Q: What is the starting design, and how does it sit on its target?

A: It is a nanobody against the phosphocarrier protein HPr from Planctomycetaceae, with each chain numbered sequentially. All structures and binding outcomes here are computed, not measured.

Target: MTESSRAERTVTVTMPHGLHMVPCSEIAKYVRDFSGEVRIRRDDVSADAHSVFDLLQLQAEQGSLLVLEASGEGAESIVDGLARLFEAEFHVER

Starting nanobody: QVQLVESGGGLVQAGGSLRLSCAASGSISDNTIMGWYRQAPGKQRELVAAINSALSTVYADSVKGRFTISRDNAKNTVYLQMNSLKPGDTAVYYCNLADETPEDIPVYWGQGTQVTVSS

Modelled complex:
Amino acid sequence: MTESSRAERTVTVTMPHGLHMVPCSEIAKYVRDFSGEVRIRRDDVSADAHSVFDLLQLQAEQGSLLVLEASGEGAESIVDGLARLFEAEFHVER
Amino acid sequence: QVQLVESGGGLVQAGGSLRLSCAASGSISDNTIMGWYRQAPGKQRELVAAINSALSTVYADSVKGRFTISRDNAKNTVYLQMNSLKPGDTAVYYCNLADETPEDIPVYWGQGTQVTVSS
């Protein structure tokens, strides 16, 4: 059976208002059906990407560097997708 | 649909206190996050505090020890007790609400309430 694959990607928060409630909700929505682990880390604070509240605790402002970490089947795909959402600033204006 | 109504803002002298309230009405799920954000003119909107249905909290470093967030789940109302106010706390304060496990449920925002702290 498949060993857990792992993927990792560094992204920069470019949204003017940072990682507020809206992008946190979009992250959790994106990873909702992924059965493996997805974590997002800022410095020494790590958050479970399935949890909006956990993501809020990162308190990532514009310019913050975040490490996207995933394990499980499809880990690279989920990390690539998340990175694309960060690049698109989650299509949010506020 | 969810509607959020903030109240409690106003003008206060530095060192004073204010208590903000935000009542949510409509189709509210059992598992929500409510929070307060603020935005001063020319500045980015920033998180002040958030609280989930289990009453776990998160605070911005700039307000820790001075502000306390609480909620009444039966009334779907979140409160922000703001003590030891400083001129730097002057901003429009926005309440928001999101589902903790979102699936096509939008994040809701209030219209904001002004807090002005004079020196």

The nanobody's Tyr37, Asn96, Ala98 and Val107 gather around target Met21, while Ile33 and CDR2 lie against target Phe53. Framework residues Gln44 and Arg45 hold the target loop at Pro16 and His17, and CDR3 forms salt bridges with target Lys29 and Arg32.

Q: The first candidate is D104Q/V107F, in CDR3. Asp104 pairs with target Lys29, and Val107 rests on target Met21 and Val22. Does this raise, lower or preserve predicted binding?

A: It lowers it, so the starting design stays. The salt bridge disappears, Phe107 keeps Val22 but loses Met21, and binder Pro102 lifts off the target. Lost charge or added bulk could be responsible.

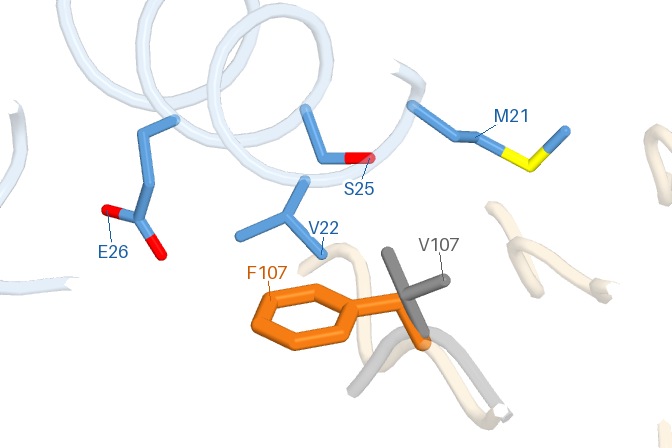
V107F near target Met21, Val22, Ser25 and Glu26, with the old side chain gray, the new one orange and target residues blue. Each close-up shows one of several predicted models, with close polar atoms joined by dashes; the description keeps to bonds found in a majority of the models.

Q: N31I changes a CDR1 residue with no lasting target contact. How does it affect the computed favourability of binding?

A: It is essentially unaffected, and the mutation is set aside. Isoleucine finds no partner either.

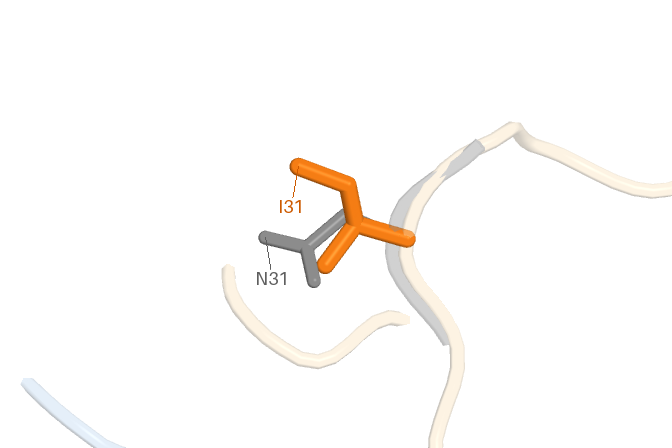
N31I, with no target residue close enough to draw.

Q: Ile51 in CDR2 only grazes target Phe53. Does I51V reduce predicted affinity?

A: No, it stays about level, and Ile51 remains. Valine brushes the same ring, so the missing carbon probably contributed little.

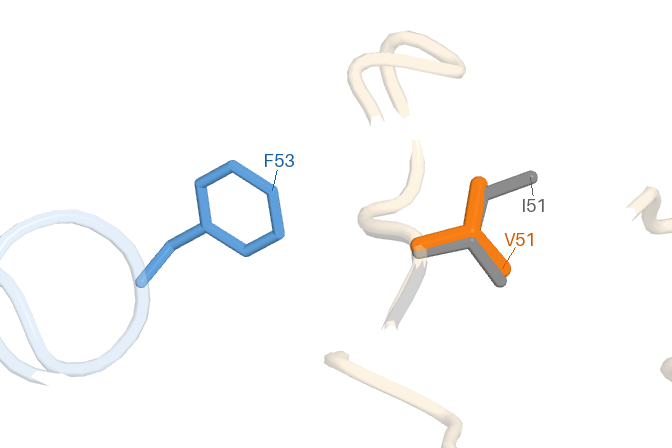
I51V beside target Phe53.

Q: Val58 in CDR2 lies against target Phe53 and Gln57, and Glu103 in CDR3 pairs with target Arg32. Does V58L/E103D leave predicted binding unchanged?

A: No, it goes up, and this becomes the best design so far. Leu58 additionally reaches target Leu56, Asp103 keeps the salt bridge, and binder Glu100 gains hydrogen bonds to the target backbone at Val52 and Phe53. Fuller hydrophobic packing is a plausible reason, though this candidate cannot separate the mutations.

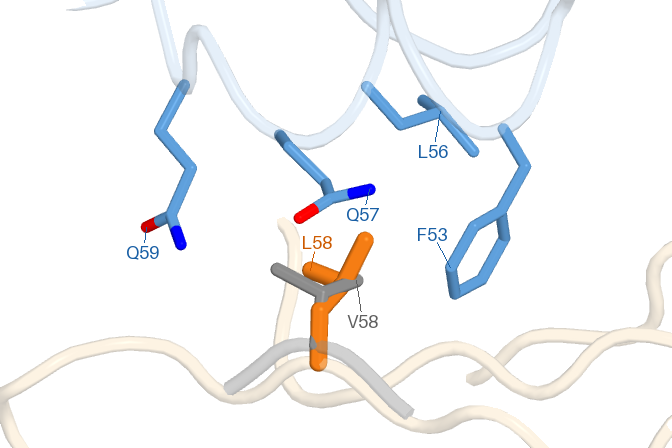
V58L among target Phe53, Leu56, Gln57 and Gln59.

Q: Val107 still sits on target Met21 and Val22. Does V107F alone strengthen, weaken or preserve modelled binding?

A: It weakens it and is dropped. The ring again loses Met21, and binder Arg45 and Glu100 lose hydrogen bonds to the target. Phenylalanine seems too bulky to sit where valine does.

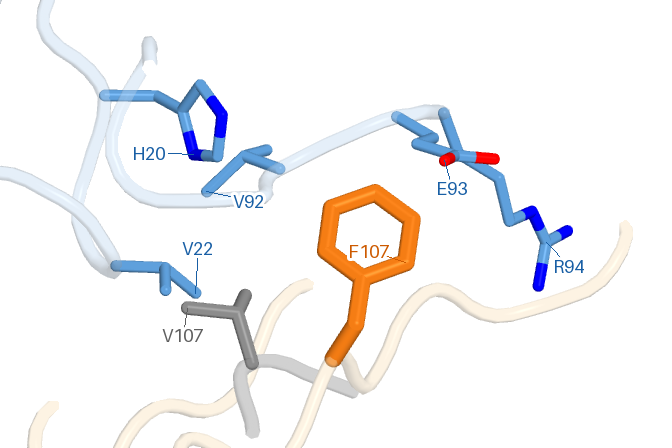
V107F near target His20, Val22 and Arg94, with the old binder overlaid on the new pose.

Q: Binder Asn52 touches target Phe53, and Asn96 touches target Met21. What does N52T/N96D do to the predicted favourability of binding?

A: Very little, so neither is kept. Both new residues retain those partners, although binder Glu100 loses its hydrogen bonds to target Val52. The contacts apparently do not require asparagine.

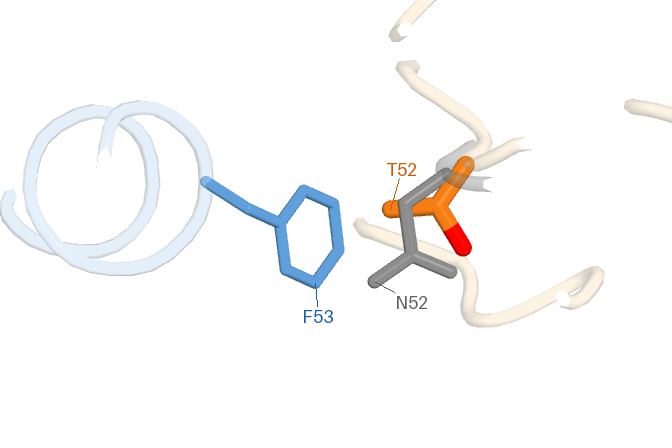
N52T against target Phe53.

Q: Leu58 covers target Phe53, Leu56 and Gln57. Does reverting it with L58V reduce computed affinity?

A: Yes, so leucine stays. Valine falls short of Leu56, and binder Glu100 loses a hydrogen bond to the backbone of target Val52. With Asp103 still present, this suggests that leucine's reach contributed to the earlier gain.

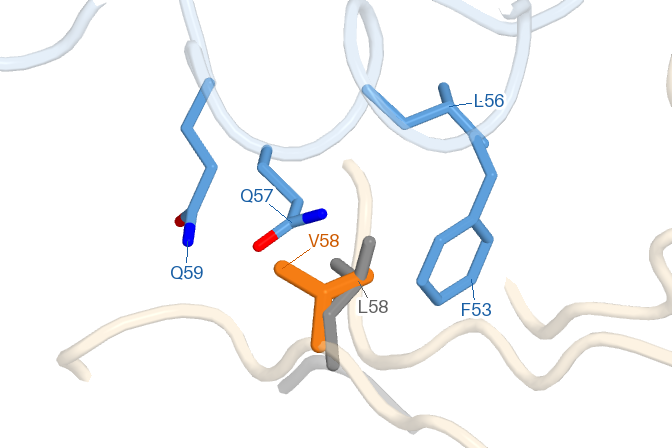
L58V near target Phe53, Leu56, Gln57 and Gln59.

Q: Thr101 in CDR3 just brushes target His50. Does T101V leave expected binding unchanged?

A: Yes, roughly, and it is not adopted. Valine makes no steady contact, suggesting that the threonine hydroxyl matters little.

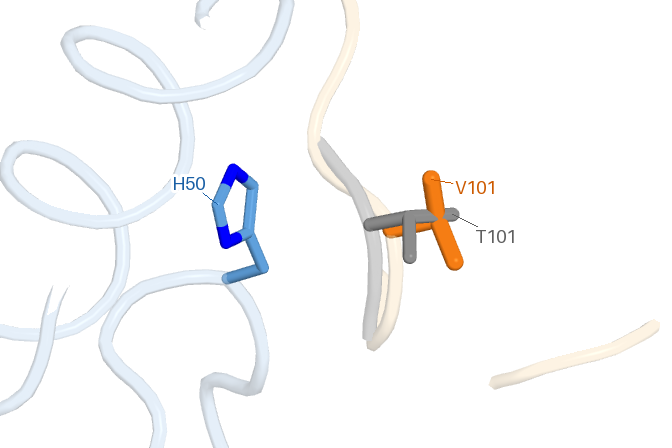
T101V near target His50.

Q: In CDR2, Ser56 leans on target Phe53 and Thr57 grazes it. Does S56D/T57Q raise, lower or preserve predicted binding?

A: It preserves it, and neither is carried forward. Each replacement meets Phe53 much as before, probably because both sit at the rim, where polar groups can stay in water.

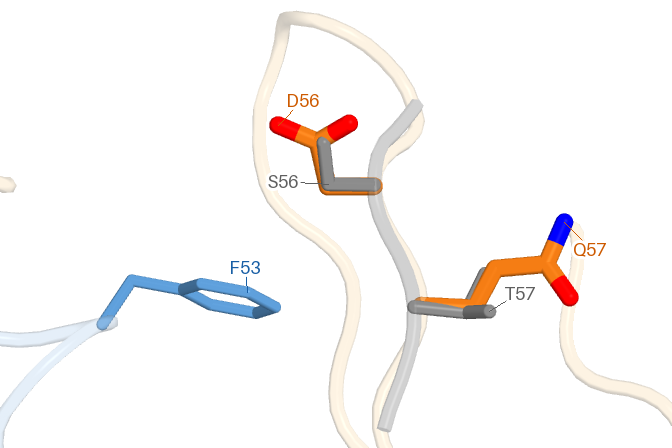
S56D/T57Q beside target Phe53.

Q: L58I alters the residue lying on target Phe53, Leu56 and Gln57. How does the modelled favourability of binding respond?

A: It hardly moves, and leucine remains. Isoleucine touches the same residues, so reaching Leu56 seems to matter more than where the side chain branches.

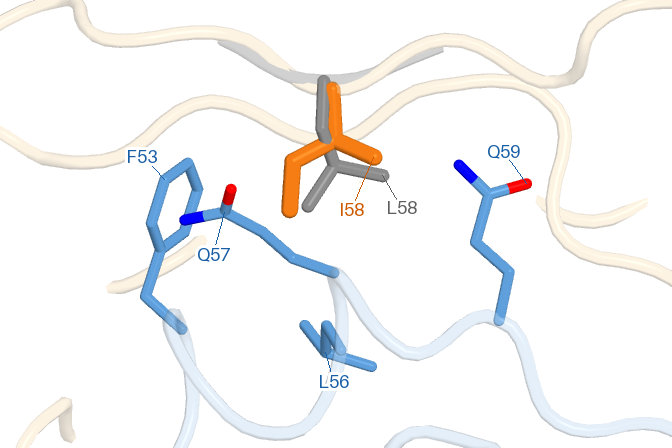
L58I among target Phe53, Leu56, Gln57 and Gln59.

Q: Asp99 in CDR3 makes only glancing contact with target Val52. Does D99L reduce predicted affinity?

A: No, it is about the same, and Asp99 stays. Leucine remains just as marginal, so its hydrophobic surface likely has little to bury against.

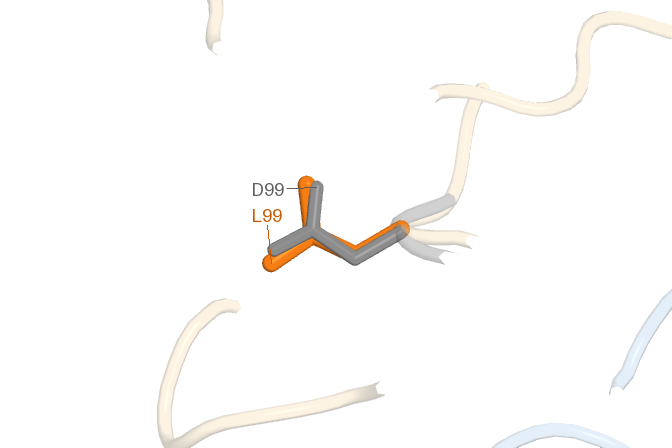
D99L, with no target residue near enough to show.

Q: Asn96 meets target Met21, and Val107 meets both Met21 and Val22. Does N96F/V107L leave computed binding unchanged?

A: Yes, more or less, so the pair is left behind. Both keep their partners. Binder Asp104 and Ile105 gain contacts with target Lys29 while binder Ile33 loses target Met21 and Leu56, perhaps an even trade. Unlike phenylalanine at 107, leucine holds on to Met21.

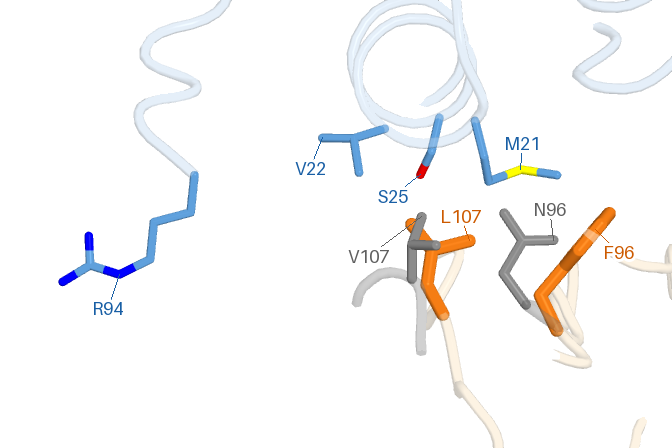
N96F/V107L near target Met21, Val22, Ser25 and Arg94.

Q: Asp103 forms a salt bridge with target Arg32. Does D103F raise, lower or preserve expected binding?

A: It preserves it, and Asp103 is retained. The ring settles against target Ala28, Lys29 and Val52. That packing may compensate for the lost charge pair, or the exposed salt bridge may be worth little.

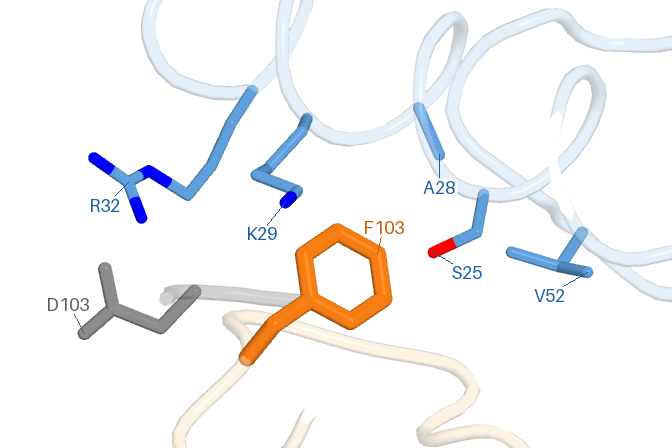
D103F near target Ala28, Lys29, Arg32 and Val52.

Q: Binder Asn52 rests on target Phe53, and Val107 on target Met21 and Val22. How does N52D/V107Y affect the predicted favourability of binding?

A: It goes down, and both are discarded. Asp52 still touches Phe53. Tyr107 keeps Val22, reaches target Ser25 and hydrogen-bonds to target Glu26, but abandons Met21. This echoes phenylalanine at 107, although the new charge at 52 may share responsibility.

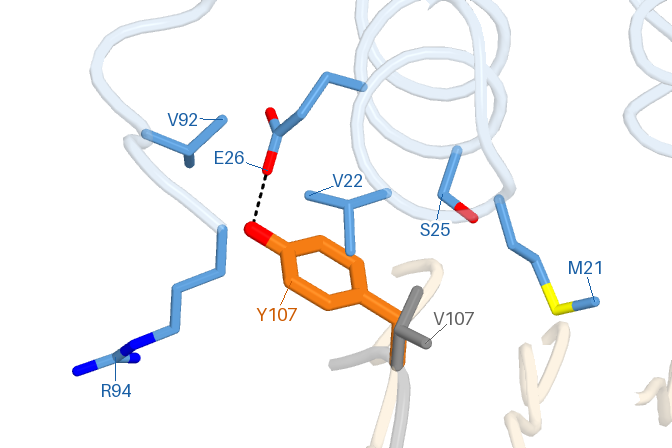
V107Y near target Met21, Val22, Ser25 and Glu26.

Q: In CDR3, Ala98 touches target Met21, and Pro102 lies on target Ser25, Ala28, Lys29 and Val52. Does A98M/P102M reduce modelled affinity?

A: Yes, and neither is kept. Met98 extends to target Ser25 and Val52, but Met102 has no stable contact, and binder Ile33 loses Met21. Removing proline may loosen the loop, or Met98 may crowd its neighbours.

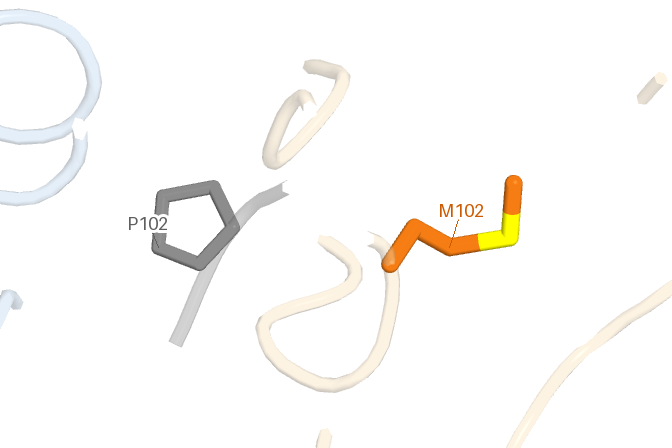
P102M, with the old binder overlaid on the new pose and no target residue close enough to draw.

Q: Leu58 sits on target Phe53, Leu56 and Gln57, and the backbone of binder Tyr59 hydrogen-bonds to target Gln59. Does L58F/Y59F leave predicted binding unchanged?

A: No, it falls sharply, and the pair is rejected. Phe58 gives up leucine's partners for target Gln59, while Phe59 loses steady contact. Since the lost hydrogen bond came from the backbone, an oversized ring at 58 is the likelier cause, but neither mutation is tested alone.

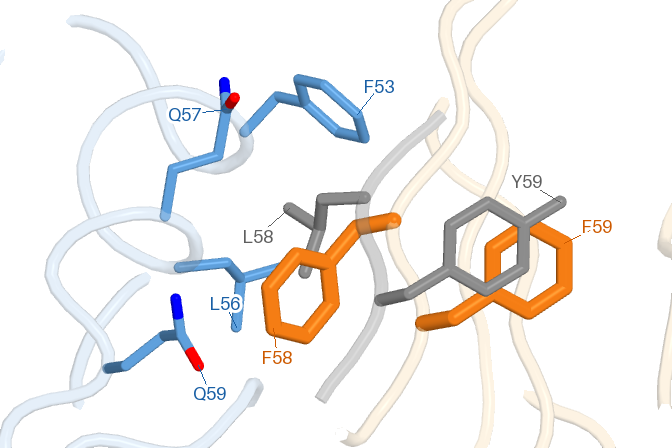
L58F/Y59F near target Phe53, Leu56, Gln57 and Gln59.

Q: In the best design so far, Asp104 has no persistent target contact. Does D104I raise, lower or preserve computed binding?

A: It preserves it, and aspartate stays. Isoleucine makes no lasting contact either, so the earlier salt bridge to target Lys29 seems dispensable here.

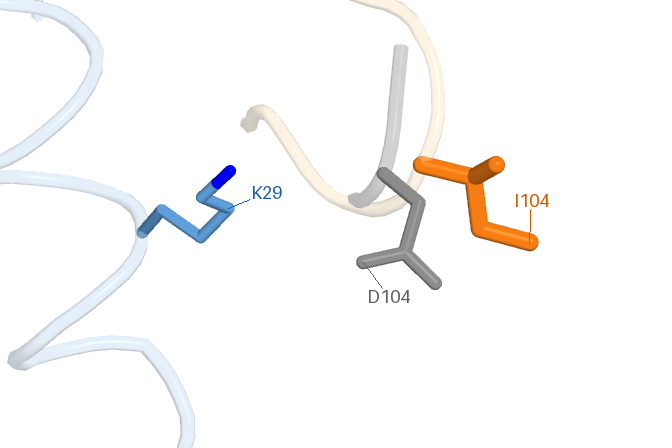
D104I near target Lys29.

Q: Asn96 lies against target Met21. What does N96T do to the predicted favourability of binding?

A: It goes up, making this the best design so far. Thr96 still touches Met21, and the backbone of binder Pro102 gains a hydrogen bond to target Arg32. However, Asp103 loses its salt bridge, and binder Ile33 and Trp109 lose target Leu56 and Val22, respectively. A compact, branched side chain may suit the methionine, but the contacts do not clearly explain the gain.

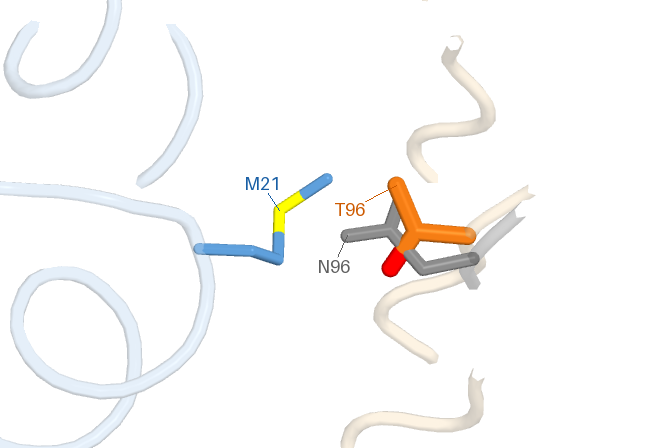
N96T beside target Met21.

Q: Which design is best overall?

A: The one carrying V58L/N96T/E103D. It is predicted to bind far better than the start, with a confidently modelled interface.

Final nanobody: QVQLVESGGGLVQAGGSLRLSCAASGSISDNTIMGWYRQAPGKQRELVAAINSALSTLYADSVKGRFTISRDNAKNTVYLQMNSLKPGDTAVYYCTLADETPDDIPVYWGQGTQVTVSS

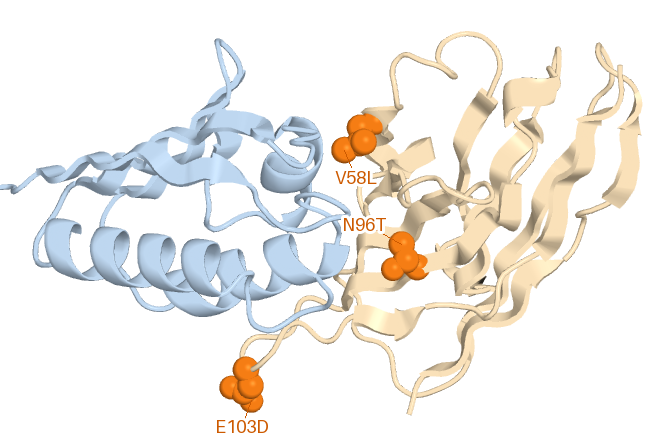
The final complex, with the target pale blue, the binder pale orange and side chains differing from the start as orange spheres.

Q: What does this target want from a binder?

A: The predictions favor close packing on two hydrophobic patches. Around target Met21 and Val22, they favor threonine at binder position 96 and an aliphatic residue at 107, alongside the existing Ile33 and Ala98. On target Phe53, Leu56 and Gln57, they favor leucine or isoleucine at binder position 58. The nanobody's Tyr37, Gln44, Arg45 and Tyr59 add hydrogen bonds, while Pro102 and Ile105 hold CDR3 against the target helix running through Ser25 and Arg32.

Individual salt bridges from binder positions 103 and 104 appear optional, and added hydrophobicity at 31, 99, 101 or 104 brings no predicted gain. The predictions argue against aromatic rings at 107 and valine at 58, and against the pairs A98M/P102M and, most strongly, L58F/Y59F.